The target is an HTH cro/C1-type domain-containing protein: MPIVVTLDVMMARRKMRGRDLAARVGITEANLSLLKSGKVKGVRFSTLEAICEALDCQPGDLLRWEE

The starting antibody Fv, with VH and VL each numbered sequentially: VH: QVQLVQSGAEVKKPGSSVKVSCKASGGSISNSLISWVRQAPGQGLEWMGWITPKFGVANYAQKFQGRVIITADESSNTAYMELNSLKSEDTAVYYCAKQPNLPNQYENGKRRYSSFIWGQGTMVTVSS VL: DIVLTQTPLSLPVSLGDQASISCRSSQSLLRASGNNRLHWYLQKPGQSPKLLIYKASNRESGVPDRFSGSGSGTDFTLKISRVEAEDLGVYFCSQDRNLPPLTFGAGTKLELK

Backbone model:
């Protein structure tokens, strides 16, 4: 896939559990799981902002472009 | 403007439990974190834990793990803190505080940058 | 836990004096967003804490401009340009950088000489 989601790497660095992150972002654990796997077709900027706030990171820490 | 109103003062015996309520008006508790903080007489502030009311997910300070239960009831717009196995050193004013709205949560169609809002405090006295 | 150390713990003043209170953090409070998660509160006797300054330097609505906050990373300062009687009380710094936990400084009592 040309865009790789590295959310799980950042969660591990912050020792953030999935249920805690989902609650803080305001999404279900199922939706978080889809984000982690990269099976989503997109992500809302508001959701991305909430993830960055919760994980203390920039969007570039969560998304990489790889050919 | 959001206001937090807490239940009244309580006098308790050692070994008993107390449950303090924190009711919000002028806004919903569902879109934020609710923290509980206490202040013993003449002492500083001590964080006890928080809850995300929309999801019912609570986290506790290690000192209180196993003795404190923090809950929320969205339908009554009220958060609760229960402290068990009371000791004399638990004598303090207990505050609830609403954190700013979570980034992915909106109120009245807007993301609101609200200040930290504190309840008036609840004095809990533990004496034999 | 992030430890906040306030100095001084007691600050005697005359009305009209300039006052300065320091808060030092054991860890940087700077987030990736560029914001410092350091806040200042005033607690008057018998009252709950009232927010004065959020994110190091932003005055809360209704707070007079004689109050100012500065600093970044680990060192922060609250200044009052001309102390008035209603400014007396205990000033706390607090941090929510990693929420949880929330931690607080021990407080600085601003009192008349």
């Amino acid at each position: 896939m040309p865009i790789v989601v590295t959310l799980d790497v950042m969660m591990a660095r912050r020792k953030m559990r999935g249920r805690d992150l989902a609650a803080r972002v305001g999404i279900t654990e199922a939706n978080l799981s889809l984000l982690k796997s990269g099976k989503v077709k997109g992500v809302r900027f508001s959701t991305l902002e909430a993830i960055c706030e919760a994980l203390d990171c920039q969007p570039g820490d969560l998304l990489r472009w790889e050919e | 403007q959001v206001q937090l109103v807490q239940s009244g003062a309580e006098v308790k015996k050692p070994g008993s439990s107390v449950k303090v309520s924190c009711k919000a008006s002028g806004g919903s508790i569902s879109n934020s974190l609710i923290s509980w903080v206490r202040q013993a007489p003449g002492q500083g502030l001590e964080w006890m834990g928080w809850i995300t009311p929309k999801f019912g997910v609570a986290n506790y300070a290690q000192k209180f793990q196993g003795r404190v239960i923090i809950t929320a009831d969205e339908s009554s717009n009220t958060a609760y803190m229960e402290l068990n196995s009371l000791k004399s050193e638990d004598t303090a004013v207990y505050y609830c505080a609403k954190q700013p709205n979570l980034p992915n949560q909106y109120e009245n169609g807007k993301r609101r940058y609200s200040s930290f809002i504190w309840g008036q405090g609840t004095m809990v006295t533990v004496s034999s | 836990d992030i430890v906040l150390t306030q100095t001084p713990l007691s600050l005697p003043v005359s009305l009209g004096d300039q006052a300065s209170i320091s808060c030092r953090s054991s860890q940087s409070l700077l987030r990736a967003s560029g914001n410092n998660r350091l806040h200042w509160y005033l607690q008057k006797p018998g009252q709950s804490p009232k927010l004065l300054i959020y994110k190091a330097s932003n005055r809360e609505s209704g707070v007079p401009d004689r109050f100012s906050g500065s600093g970044s990373g680990t060192d922060f300062t609250l200044k009052i340009s001309r102390v008035e009687a209603e400014d007396l009380g205990v000033y706390f710094c607090s941090q929510d950088r990693n929420l949880p936990p929330l931690t607080f400084g021990a407080g600085t009592k601003l009192e008349l000489k």

All structures and binding changes here come from computer prediction, and none has been measured.

The first mutant has valine in place of both VH Pro103 and VL Ala32, and the pair is predicted to be helpful. In CDR-H3, the proline lies against the target's helical Ala50 and Glu53. The pose shifts, and valine instead meets target Val25 and Gly26, forming a backbone hydrogen bond with Val25. Unlike proline, valine has a backbone NH to donate, which may favor this pairing. In CDR-L1, VL Val32 keeps the backbone bonds to target Asp56 and Gln58 and fits more closely against the latter. Either substitution could account for the gain, and this mutant becomes the template for further changes.

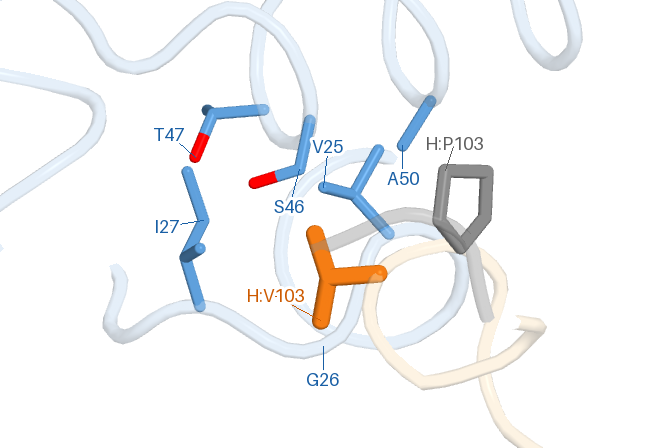
Valine (orange) in place of VH Pro103 (gray, old binder overlaid on the new pose), with target residues including Val25, Gly26 and Ala50 in blue. Dashes in these pictures mark polar contacts in a single prediction; the text counts only contacts that most of the models share.

Alanine in place of VH Thr52 is predicted to be harmless, though no improvement. Either side chain at this CDR-H2 position touches target Ala23, suggesting that the threonine hydroxyl adds little. The template stays as it is.

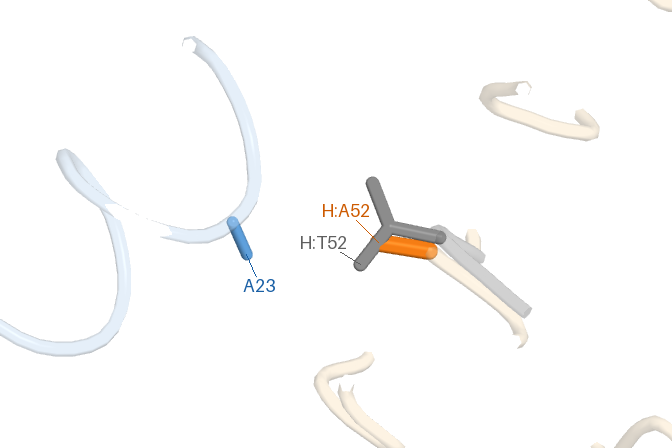
Alanine in place of VH Thr52, beside target Ala23.

Proline in place of VH Leu102, with glycine in place of VL Arg97, is predicted to be very harmful. The CDR-H3 leucine nestles among target Arg24, Val25, Ala50, Glu53 and Ala54, and its backbone bonds to those of Arg24 and Val25. Proline only grazes this patch and makes neither bond. In CDR-L3, glycine gives up the salt bridge to target Asp56. Both losses plausibly matter, and neither substitution is kept.

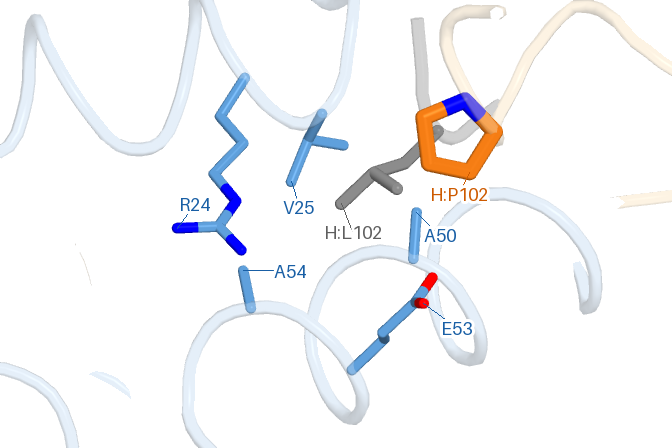
Proline in place of VH Leu102, with target Arg24, Val25, Ala50, Glu53 and Ala54.

The next mutant puts phenylalanine in place of VH Asn59 and arginine in place of VH Leu102, with a strongly harmful predicted effect. The phenylalanine loses a faint CDR-H2 contact with target Asp20. The arginine reaches target Ala50 and the Val25 backbone but lacks leucine's broad contact, perhaps because a long, charged side chain suits this largely nonpolar patch poorly. The template is unchanged.

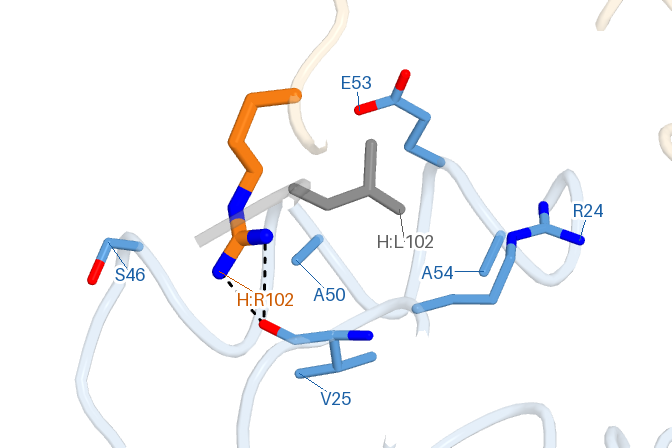
Arginine in place of VH Leu102, with target residues including Val25 and Ala50.

Another mutant alters VH alone, with glutamate in place of Leu33, aspartate in place of Val103, and proline in place of both Tyr106 and Arg111. The set is predicted to be very harmful. As the pose shifts, VH Glu33 scarcely reaches target Arg24, and VH Asp103 loses the backbone bond to target Val25. The prolines remove a hydrogen bond to target Glu49 and salt bridges to Glu49 and Glu53, and may also distort CDR-H3. No single substitution can be blamed, and all are dropped.

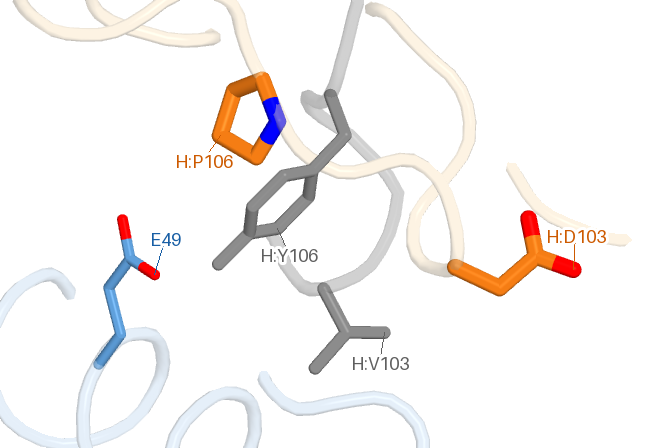
Aspartate in place of VH Val103 and proline in place of VH Tyr106, with target Glu49 and the old binder overlaid on the new pose.

Serine in place of VH Arg111 is predicted to be helpful. The arginine forms salt bridges with target Glu49 and Glu53, whereas serine makes no lasting contact. However, VH Tyr106 now settles against target Glu49 and Ala50 and hydrogen-bonds to Glu53, although VH Leu102 loses its hold on target Val25. The smaller residue may leave the tyrosine room on the helix, and exposed salt bridges often yield little once the cost of shedding water is paid. This mutant becomes the template.

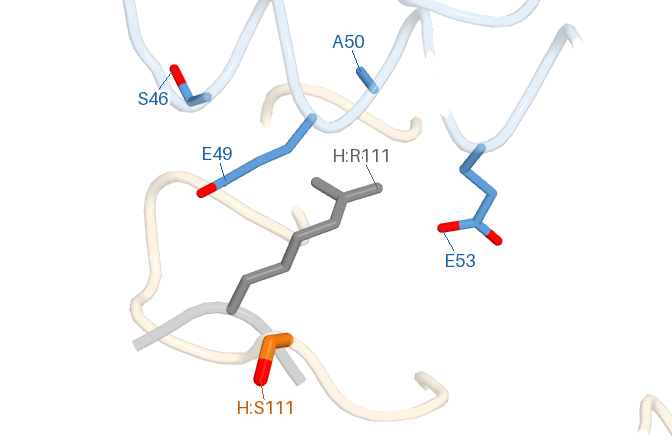
Serine in place of VH Arg111, with target Ser46, Glu49, Ala50 and Glu53.

Valine in place of VH Asn101 comes together with lysine in place of VL Arg31, histidine in place of VL Val32 and aspartate in place of VL Leu99. The combination is predicted to be harmful. Valine still touches target Gly26, and lysine trades a salt bridge with target Asp56 for one with Glu53. Histidine adds hydrogen bonding to target Asp56, while aspartate pairs with target Arg24. These reasonable-looking contacts do not explain the decline, and the template stands.

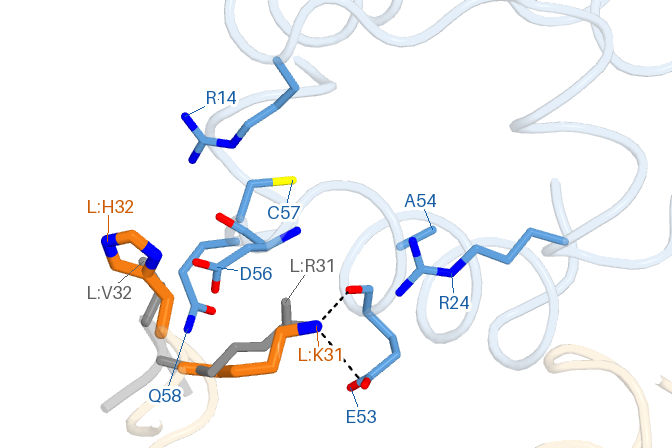
Histidine in place of VL Val32 and lysine in place of VL Arg31, with target residues including Glu53, Asp56 and Gln58.

With histidine in place of VH Leu33 and leucine in place of VH Val103, the predicted effect is neutral. In CDR-H1, histidine reaches target Arg24, which the template's leucine no longer steadily touches. VH Leu103 keeps the backbone bond to target Val25 while its longer side chain extends to Ser46 and Thr47. The new contacts bring no clear advantage, so the pair is not adopted.

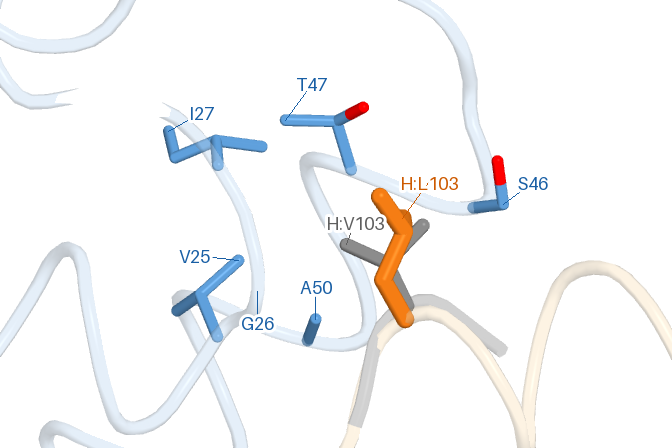
Leucine in place of VH Val103, with target residues including Val25, Ser46 and Thr47.

Next come histidine in place of VH Phe55, leucine in place of VH Asn101, alanine in place of VH Glu107 and asparagine in place of VL Arg97. Together they are predicted to be harmful. Phenylalanine covers target Ala23, Gly26 and Ile27; histidine covers less but bonds to the backbones of Ala22 and Ile27. Leucine preserves the contact with target Gly26. Alanine loses a hydrogen bond to target Ser46, and asparagine loses the bridge to target Asp56. These losses may outweigh the new bonds, and the mutant is set aside.

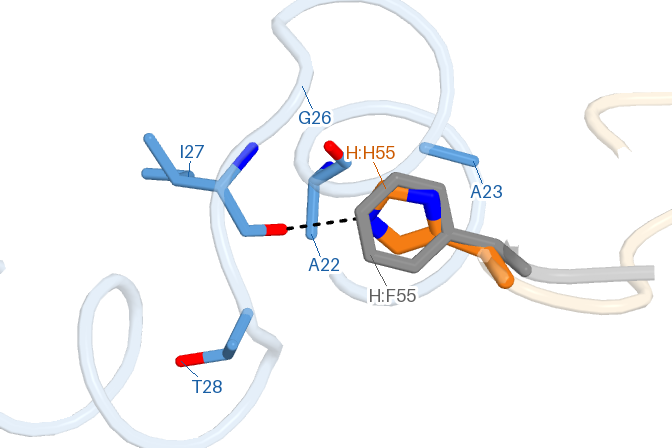
Histidine in place of VH Phe55, with target Ala22, Ala23, Gly26, Ile27 and Thr28.

Histidine in place of VH Leu33, now with asparagine in place of VL Ser33, is predicted to be harmful. Histidine again meets target Arg24, while the CDR-L1 asparagine, like serine, only brushes target Gln58. Nearby, VL Arg31 loses its salt bridge to target Asp56 and approaches the positively charged target Arg24. That repulsion could explain the decline, and the template is retained.

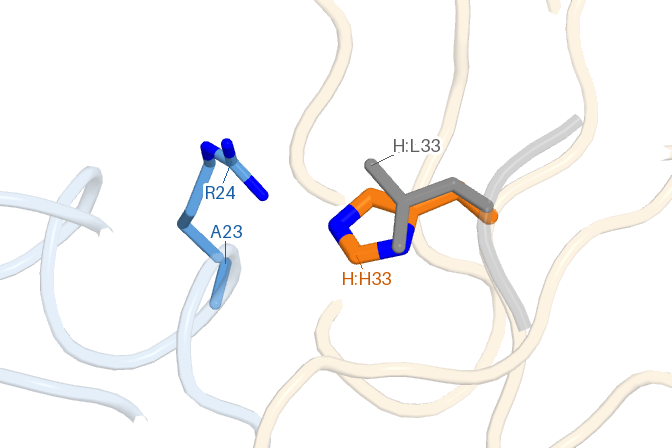
Histidine in place of VH Leu33, beside target Ala23 and Arg24.

Aspartate in place of VL Pro101 is predicted to be harmless. Neither residue at this CDR-L3 position makes lasting contact with the target, which probably explains the lack of change. The proline stays.

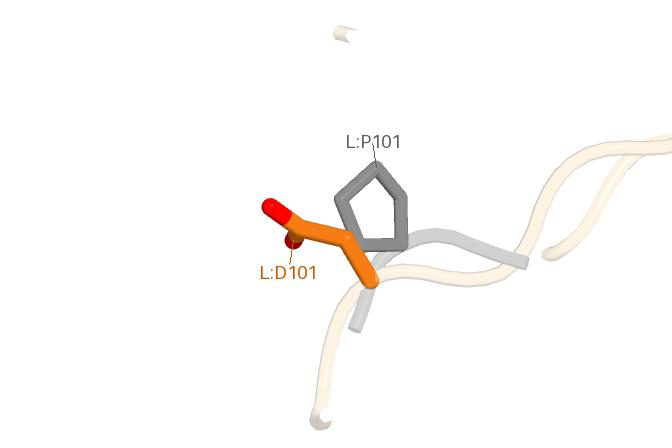
Aspartate in place of VL Pro101, with no target residue near enough to draw.

A harmful effect is predicted for tryptophan in place of VH Tyr106. Tyrosine lies along target Ser46, Glu49, Ala50 and Glu53, hydrogen-bonding to the last. Tryptophan merely skims Glu49, and neighboring VH Glu107 lets go of target Ser46. The bulkier ring, which lacks the hydroxyl, seems to fit this helix face poorly, so tyrosine remains.

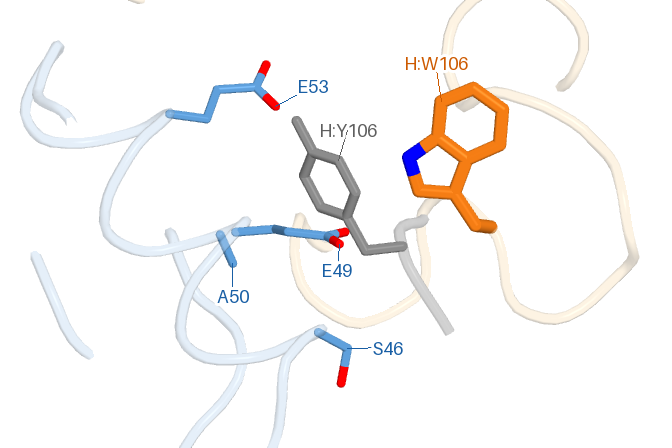
Tryptophan in place of VH Tyr106, with target Ser46, Glu49, Ala50 and Glu53.

The following mutant carries glutamine in place of VH Val57, glycine in place of VH Asn59, serine in place of VH Leu102 and histidine in place of VL Leu99. These are predicted to be severely harmful. Glutamine keeps valine's contacts with target Arg19 and Ala23, and the glycine and histidine replace residues that hardly touch the target. Serine retains only target Ala50 from leucine's patch, and VH Val103 loses its backbone bond to target Val25. Losing the leucine is the likeliest cause, though it is not tested alone. None is carried forward.

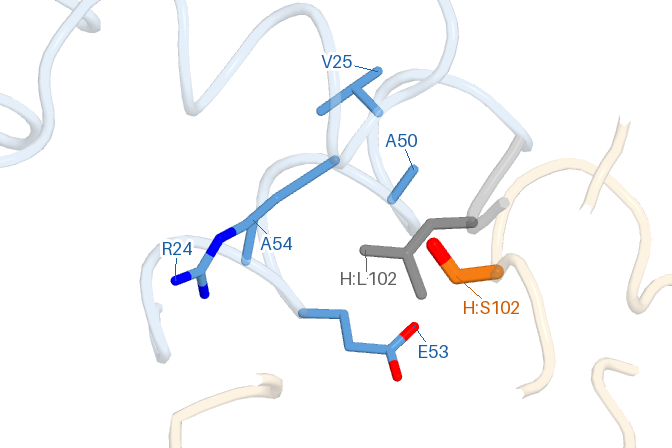
Serine in place of VH Leu102, with target Arg24, Val25, Ala50, Glu53 and Ala54.

Within VH, histidine in place of Leu33, alanine in place of Thr52, and leucine in place of both Val103 and Phe116 are together predicted to be helpful. Histidine rests against target Ala23 as alanine draws back from it. VH Leu103 keeps the backbone bond to target Val25 and spans Val25 and Ser46, while VH position 116 has no stable target contact before or after. Elsewhere, VL Arg31 gains a salt bridge to target Glu53, and VH Tyr106 moves its hydrogen bond to target Glu49. The first three substitutions brought no gain in earlier mutants, so the benefit may come from their combination or indirectly from VH Leu116. This mutant becomes the template.

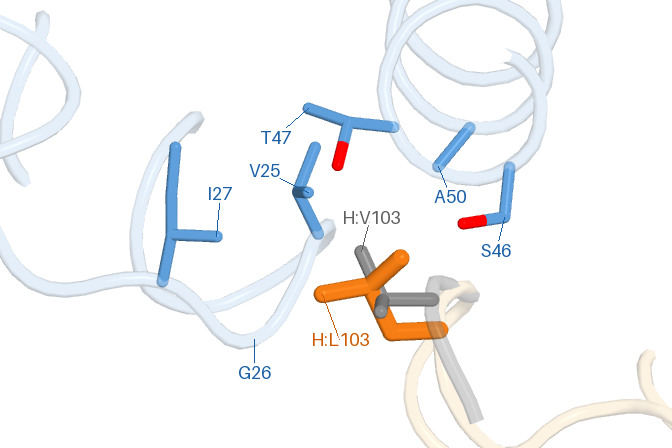
Leucine in place of VH Val103, with target residues including Val25, Gly26 and Ser46.

Phenylalanine in place of VH Tyr106, paired with glutamine in place of VL Arg37, is predicted to be very harmful. Without its hydroxyl, the ring cannot hydrogen-bond to target Glu49 and loses contact. In CDR-L1, neutral glutamine forfeits the salt bridge to target Glu53. Both remove partners for the acidic helix face, and their shares of the damage cannot be separated. The template is kept.

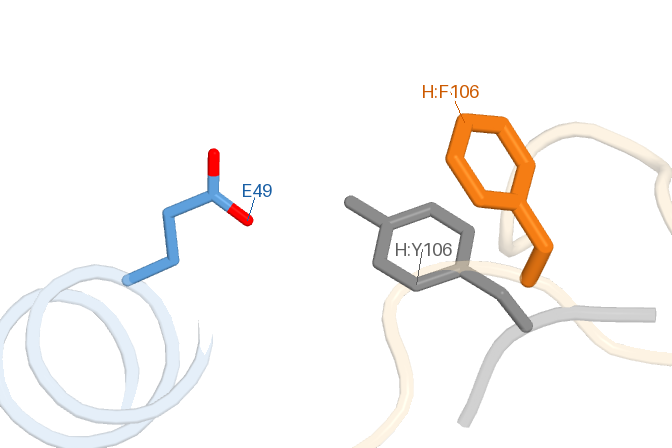
Phenylalanine in place of VH Tyr106, with target Glu49.

Aspartate in place of VH Asn101 is predicted to be highly harmful. Asparagine touches target Gly26, but the similarly shaped aspartate does not, and VH Leu102 and Leu103 lose their backbone bonds to target Arg24 and Val25. A negative charge may be poorly tolerated near the target's backbone carbonyls, unsettling the adjoining loop. Asparagine stays.

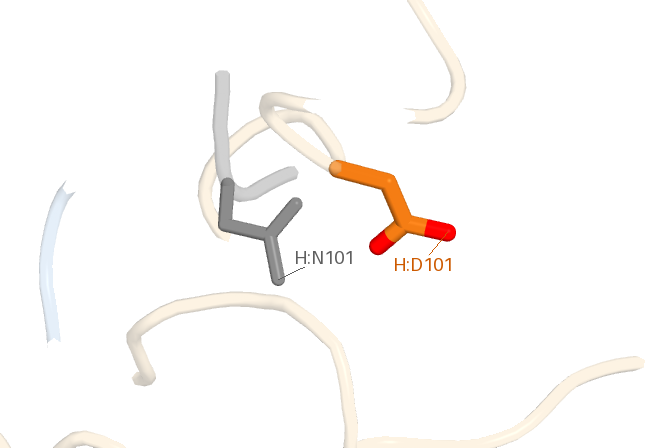
Aspartate in place of VH Asn101, with the old binder overlaid on the new pose and no target residue near enough to draw.

The best design is the last template, which carries VH His33, Ala52, Leu103, Ser111 and Leu116 along with VL Val32. It is predicted to bind far better than the starting antibody, through a confidently modelled interface.

Its sequence is: VH: QVQLVQSGAEVKKPGSSVKVSCKASGGSISNSHISWVRQAPGQGLEWMGWIAPKFGVANYAQKFQGRVIITADESSNTAYMELNSLKSEDTAVYYCAKQPNLLNQYENGKSRYSSLIWGQGTMVTVSS VL: DIVLTQTPLSLPVSLGDQASISCRSSQSLLRVSGNNRLHWYLQKPGQSPKLLIYKASNRESGVPDRFSGSGSGTDFTLKISRVEAEDLGVYFCSQDRNLPPLTFGAGTKLELK

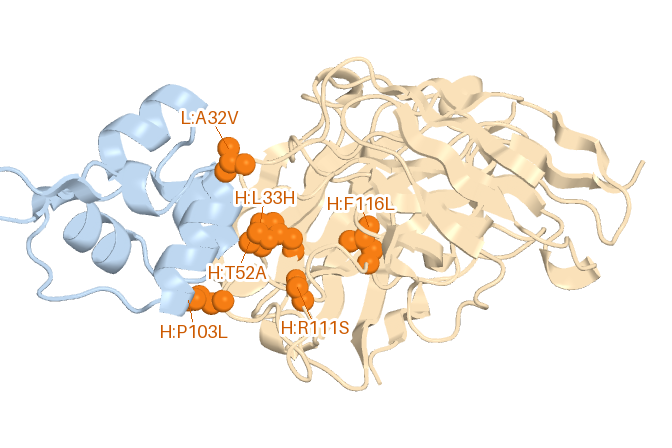
The final complex, with the target pale blue, the binder pale orange and side chains that differ from the start as orange spheres.

Against this target, the predictions favor a CDR-H3 that pairs its backbone with target Arg24 and Val25. They prefer leucine at VH 102 for the patch around target Ala50 and Ala54, valine or leucine at VH 103, and an uncharged residue such as asparagine at VH 101. Alongside, the nonpolar VH Trp50, Phe55 and Val57 cover the target surface from Ala23 to Ile27. The target's acidic residues are best met by tyrosine at VH 106 for Glu49 and by arginines at VL 31, 37 and 97 for Glu53 and Asp56, while the backbone of VL Val32 holds target Asp56 and Gln58.

The predictions argue against aspartate at VH 101, tryptophan at VH 106 and arginine rather than serine at VH 111, each compared in isolation. Evidence from combined substitutions also discourages proline, arginine or serine at VH 102, and removal of those VL arginines. Overall, they favor a closely seated CDR-H3 over extra hydrogen bonds or salt bridges added for their own sake.